The target is integration host factor subunit beta from the PVC group.

Target sequence: MTKRNLANRIAKETGLTQQQVLTVIQKTLDSMVEALREGQTIEFRNFGVFDVRERRPRVGRNPHKPDQVVVIPQQKVVRFRPGKTMRDMFRPN

Starting minibinder sequence: ESEFYRAWEAGEVSEIEVYPAEDGVSYYAEGYDENGKFLALLKEPLDDEFVNITDLIAVLAKKVNQ

Here is the predicted structure of the unmutated complex.
């Protein structure tokens, strides 16, 4: 499902135009990035929690070239913890 | 990658951490389930395609690190 397909569905269900929905979606994504860069936690009830962490430099290996050692620099990691309701929705029943 | 998606679709993953790989086109995803921790290497998502939530998280991880 693409951003455009999602916008088409939402527009049909809400009576908004596709462009209005696309604008809201893009601004939502941009706002999430900004909040995460500031170290804020984003919680959507019944969906999950996004936050950001910094990981210390690590030594790893490229799965395609396992004989080569790669230094993984310190970087920001985006963490998502799905809520129980969302996790239950993926269970077949 | 298919093991990761199976665990995710079964509701077994309680936490995902995503960050860019050094090759510039891949993403590491670290997941946690009741059996422990696992690591997957994911494909770069296309700009116009959110195939799943890991693609969304990868886009966020990319932009946060810019």

Nothing here is measured experimentally; all structures and binding effects are computational predictions.

Our first mutant makes two swaps in the binder, E30Q and I53L. Glu30, on the second strand, forms salt bridges with the target's Arg55 and Arg58, while Ile53, on the second helix, rests against target Phe47 and Phe80. Computed binding stays about level. Gln30 has no lasting partner and Leu53 keeps only target Phe80, but binder Val51 gains a backbone hydrogen bond to target Met1. Losses and gains may cancel, and the starting design remains the current lead.

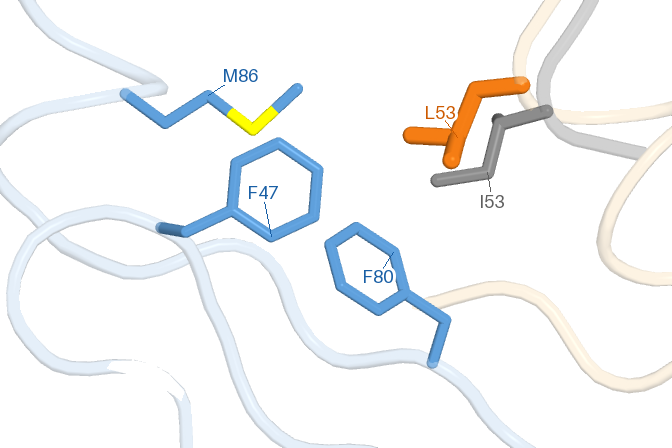
The I53L swap, with the old side chain in gray, the new one in orange, and target Phe47, Phe80 and Met86 in blue. Dashes in these pictures mark polar contacts in a single prediction; the text follows the consensus of the predictions, so the two can differ.

Next, E49D shortens a binder loop residue that leans on the target's Thr2. There is little change in computed binding, so we leave it behind. Asp49 only grazes target Thr2, Lys3 and Arg4, which suggests that the glutamate's packing contributes little.

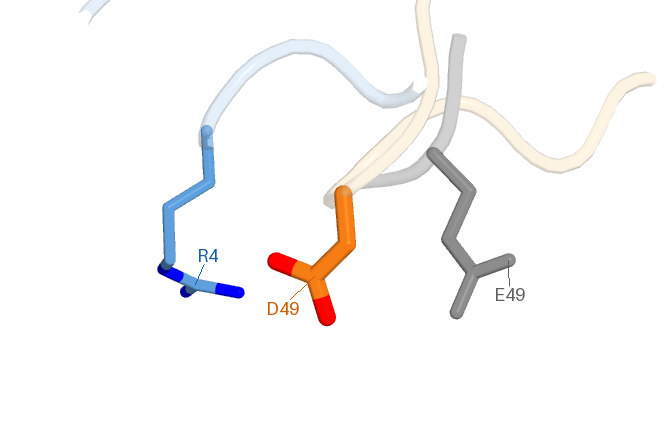
E49D near target Arg4, with the old binder overlaid on the new pose.

Now consider W8I with E22Y. Trp8, on the binder's first helix, covers target Phe80, Pro82 and Phe90, and loop residue Glu22 touches target Val70. Computed binding comes out much the same. The smaller Ile8 loses its hold on the target, while Tyr22 hydrogen-bonds to target Asn62 and lies against Asn62, Pro63 and Ile72 there. One patch may be compensating for the other. Neither swap is kept.

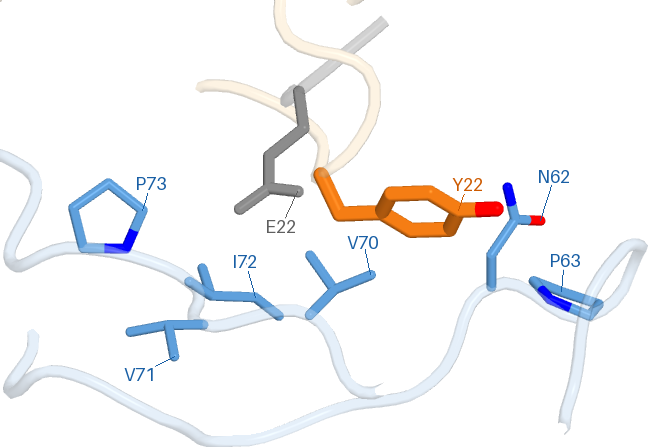
E22Y among target Asn62, Pro63, Val70 and Ile72.

The next mutant combines E9K and E17Q. Glu9, on the first helix, just brushes target Phe90. Glu17, on the first strand, makes salt bridges to target Arg53 and Arg55 and sits against target Val77 and Arg79. Computed binding goes up, and this becomes the current lead. Lys9 remains peripheral, and Gln17 keeps the packing without the salt bridges. Nearby, binder Tyr19 shifts from target Gln75 to Arg55, and binder Pro20 and Glu22 settle against target Gln75 and Ile72, respectively. That rearrangement may help, but the contacts give no clear explanation, and we cannot credit either swap alone.

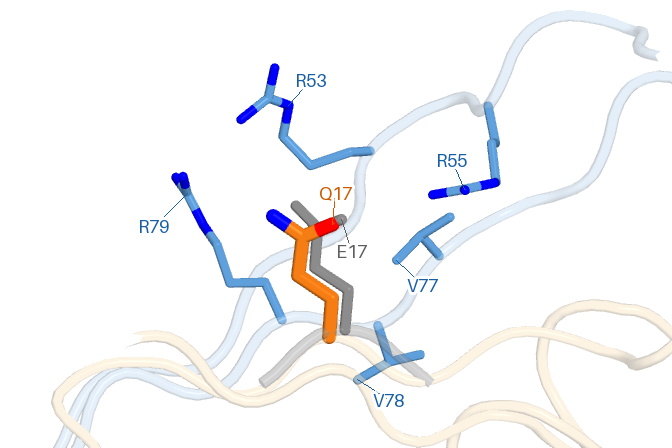
E17Q beside target Arg53, Arg55, Val77 and Arg79.

What about L41Y, on the binder's third strand? Leu41 has no persistent contact with the target. Computed binding goes down, and the leucine stays. Tyr41 finds no steady partner either, so the interface contacts do not explain this; perhaps the larger, more polar ring fits the binder's own fold less well.

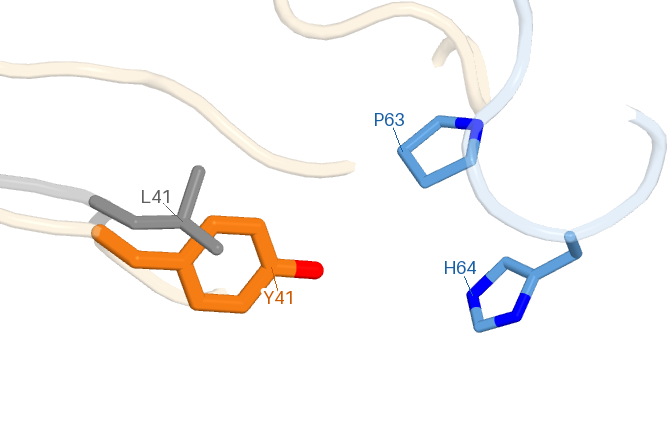
L41Y, shown with target Pro63 and His64.

We turn to K63V, late in the second helix. Binder Lys63 lies against target Val33, and its backbone hydrogen-bonds to target Arg37. Computed binding drops sharply, and the swap is discarded. The prediction gives no reliable placement for this mutant, so we have no new contacts to read. Valine is short and branches close to the backbone, which could cost both reach and helix stability.

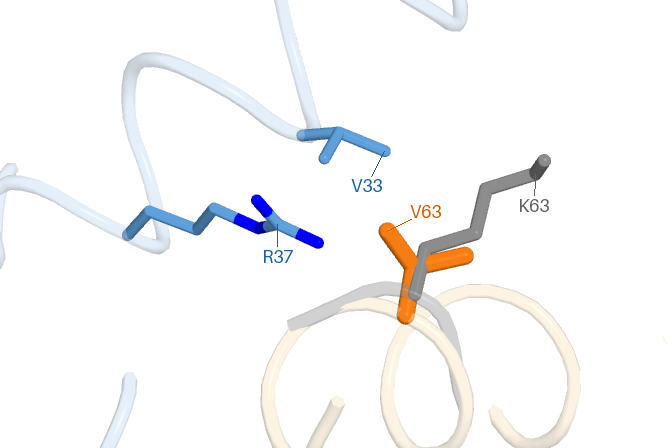
K63V with target Val33 and Arg37.

L56A and Q66V come together. Leu56, in the second helix, is only lightly in touch with target Leu29, and Gln66, at the binder's tail, skims target Arg37. Down goes computed binding, by a wide margin, so the current lead stands. The complex is too uncertain to inspect. Alanine might leave a cavity beside the helix, or valine might suit the tail poorly; the pair does not tell us which.

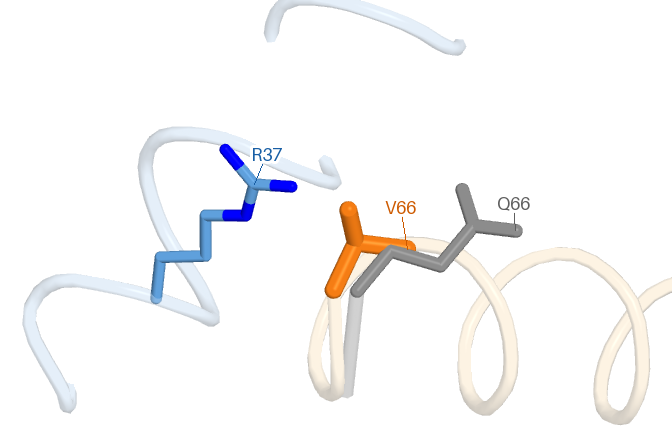
Q66V near target Arg37.

Another mutant pairs I57N with Q66L. Ile57, on the second helix, presses against target Val78 and Phe80, while Gln66 has just that glancing contact with target Arg37. Computed binding falls steeply, and both swaps are dropped. No dependable pose emerges. Putting a polar amide against a hydrophobic patch is a plausible cause, although this mutant and the previous one both replace Gln66, so the tail could matter too.

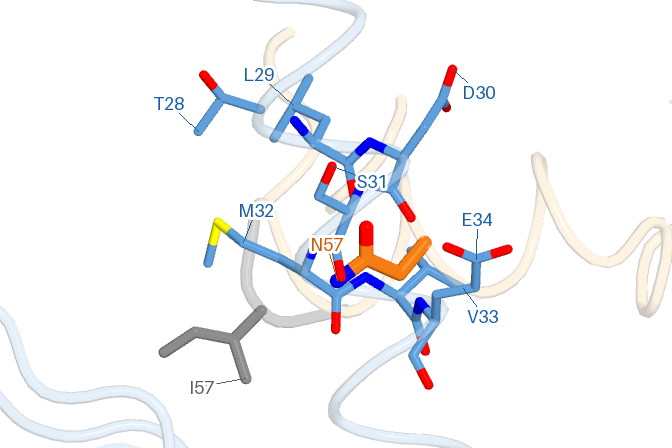
The I57N mutant overlaid on the earlier design's pose, with target residues Thr28 through Glu34.

Staying on this helix, we have L60I and V64I. Binder Leu60 nestles among the target's Met32, Leu36, Phe50 and Val78, and binder Val64 meets the target's Leu36, Arg37 and Lys76. Computed binding goes down. Ile64 keeps the same partners, but Ile60 retains only target Val78. Leucine and isoleucine are equal in size, so the likely lesson is that this pocket cares where the side chain branches, though the swaps are not tested separately. We keep neither.

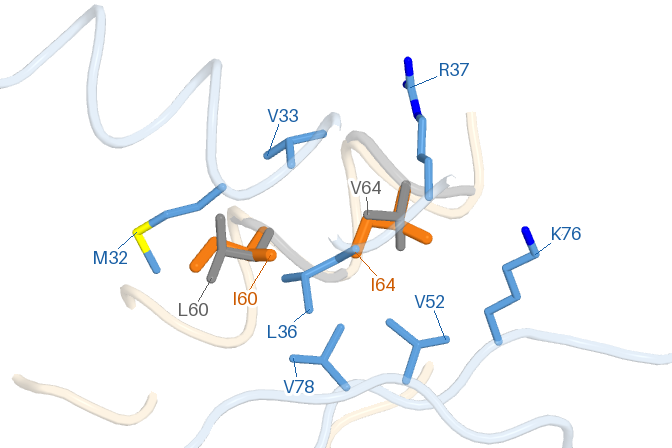
L60I and V64I against target Met32, Leu36, Arg37, Lys76 and Val78.

Now take E15L with V51G. In the current lead, Glu15 on the first strand lies along target Arg79 and Arg81, forming a salt bridge with the latter. Loop residue Val51 hardly reaches target Met1. Computed binding goes up substantially, making this the current lead. Leu15 still rests on those arginines, plausibly because their long carbon stems offer a good surface for a nonpolar side chain. Gly51 stays marginal. Elsewhere, binder Ile16 gains packing with target Phe80 and binder Phe50 bonds backbone to backbone with target Met1, while binder Asp48 loses a salt bridge to target Lys3. This mutant alone cannot apportion the gain.

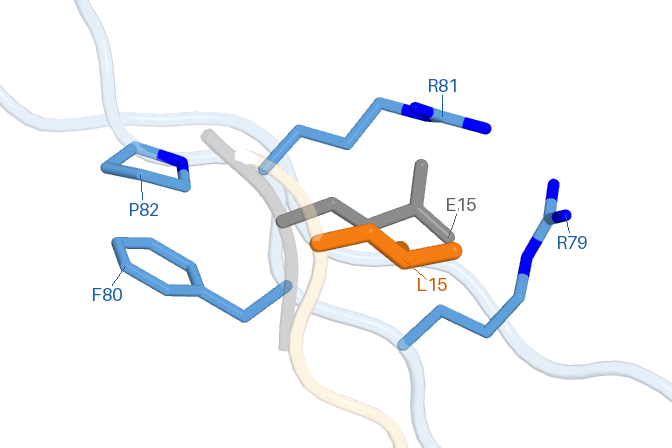
E15L alongside target Arg79, Phe80, Arg81 and Pro82.

Then come W8V and K63V, one on each binder helix. Trp8 now contacts target Pro82, Met86 and Phe90, and Lys63 still meets target Val33 and Arg37. The result is a large fall in computed binding, with no trustworthy model of the complex, and we set the pair aside. K63V has already caused such a fall by itself and may suffice here, so the cost of losing the tryptophan ring remains unknown.

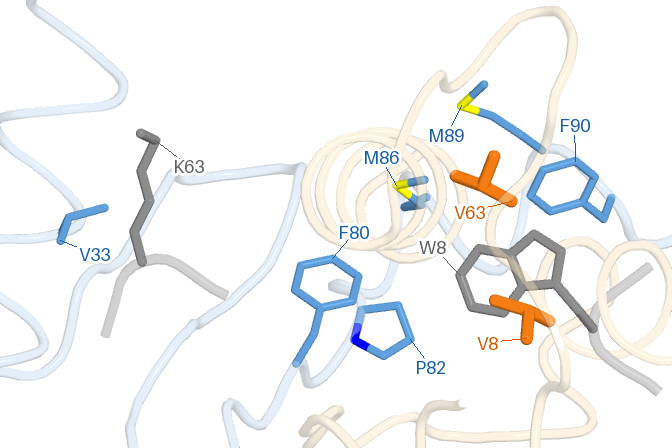
The W8V and K63V mutant overlaid on the earlier design's pose, with target Val33, Pro82, Met86 and Phe90.

With G51V, valine returns to the binder loop, where glycine makes only faint contact with target Met1. Computed binding goes up, and the mutant takes over as the current lead. This time Val51 tucks against target Met1, Thr2, Lys3 and Leu6, and its backbone bonds to that of Met1. Binder Asp48 and Glu49 gain backbone hydrogen bonds to target Lys3, as binder Phe50 moves onto target Thr2. Valine seems to seat the loop on the target's N-terminus, though its earlier marginal contact suggests that context matters. The reversal also isolates E15L: it is now the only difference from the E9K and E17Q design, so it accounts for the predicted gain over that design.

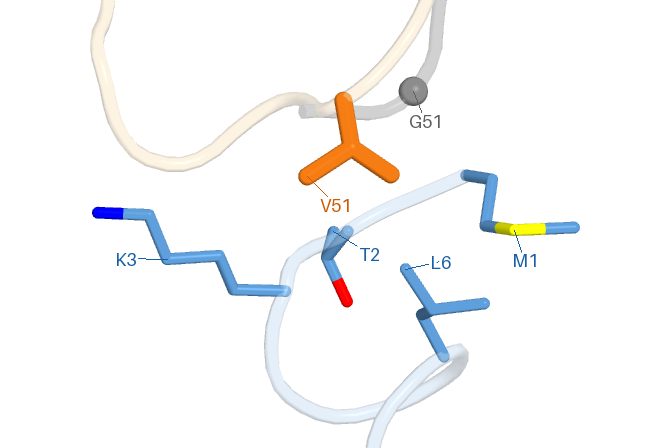
G51V with target Met1, Thr2, Lys3 and Leu6, the old binder overlaid on the new pose.

Next we see S14L with I53V. Ser14, on the first strand, hydrogen-bonds to target Arg87, and Ile53, on the second helix, touches target Phe80. Computed binding goes far down, so neither swap carries forward. The binder cannot be placed with confidence. Leucine lacks serine's hydroxyl and may crowd the site, while valine could weaken the helix's packing.

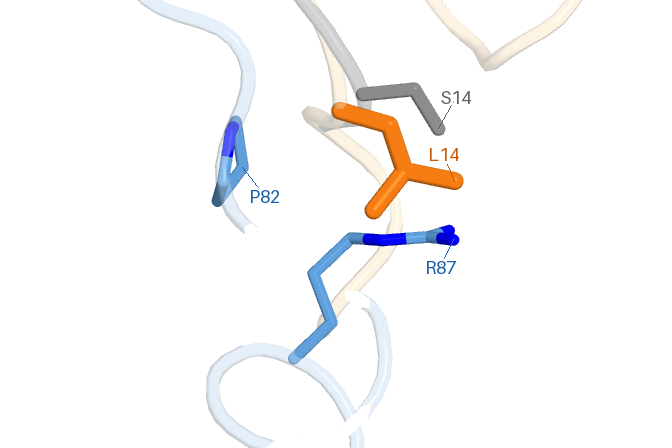
The S14L mutant overlaid on the earlier design's pose, near target Pro82 and Arg87.

I53V appears again, now with F50Q. The binder's Phe50 sits in the loop against target Thr2, and its Ile53 against target Phe80. Computed binding holds roughly steady, and the current lead is unchanged. Gln50 hydrogen-bonds to the backbone of target Met1, and Val53 still reaches target Phe80. Since valine is tolerated here, suspicion for the previous drop shifts toward S14L.

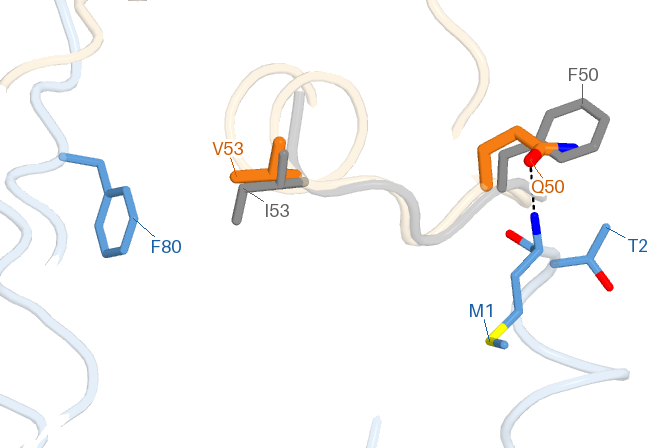
F50Q and I53V with target Met1, Thr2 and Phe80.

Back on the second helix, consider K63L. In the current lead, Lys63 has a salt bridge to target Asp30, as well as its contacts with target Val33 and Arg37. Computed binding goes down, and lysine stays. Leu63 preserves the packing and the backbone hydrogen bond, but cannot pair with the aspartate, which probably explains the loss. Leucine is longer than valine and more comfortable in a helix, consistent with a milder penalty than K63V.

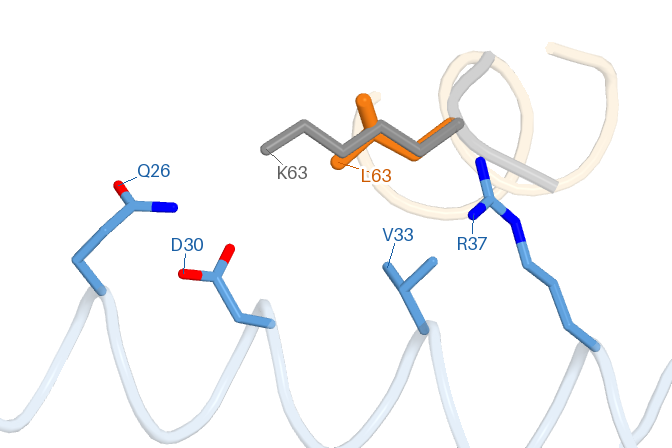
K63L beside target Gln26, Asp30, Val33 and Arg37.

Now E12K joins S14A. Binder Glu12, in a loop, has no regular target partner, while Ser14 has its hydrogen bond to target Arg87. Computed binding is essentially unchanged, and the swaps are not adopted. Lys12 and Ala14 only brush the target, but the backbone of binder Gly11 picks up a hydrogen bond to that arginine, perhaps compensating. Small size may therefore matter more at position 14 than the hydroxyl. Binder Lys63 also loses its salt bridge to target Asp30, a caution against making too much of that interaction.

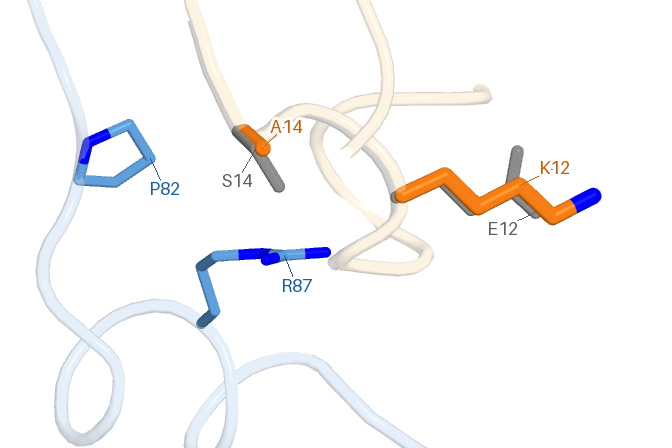
S14A and E12K near target Pro82 and Arg87.

The best design overall is the one produced by G51V. It differs from the start by E9K, E15L and E17Q, its computed binding is far higher, and its interface is predicted with confidence.

Final sequence: ESEFYRAWKAGEVSLIQVYPAEDGVSYYAEGYDENGKFLALLKEPLDDEFVNITDLIAVLAKKVNQ

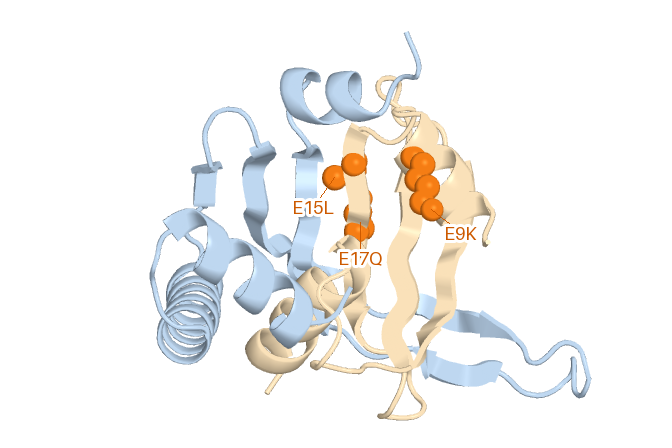
The whole final complex, with the target in pale blue, the binder in pale orange, and side chains that differ from the start as orange spheres.

So what does this target want from a binder? The predictions favor a strand that pairs with its sheet, with binder Ile16 and Val18 bonding to the backbones of target Phe80 and Val78. Despite the target's nearby arginines, that strand need not carry acids at positions 15 and 17: leucine is preferred at 15, and glutamine works at 17 alongside Lys9. The second helix supplies a hydrophobic face, with binder Ile53, Ile57, Leu60 and Val64 covering target Met32, Leu36, Val78 and Phe80, and a long, positive lysine is favored at 63. Around this core, binder Val51 holds the target's N-terminus, and binder Trp8 covers the patch around target Pro82 and Phe90.

The predictions disfavor valine or leucine at binder position 63 and tyrosine at 41. Paired swaps also warn, less certainly, against bulk at 14, a polar residue at 57, isoleucine at 60, and trimming Leu56 or making position 66 hydrophobic.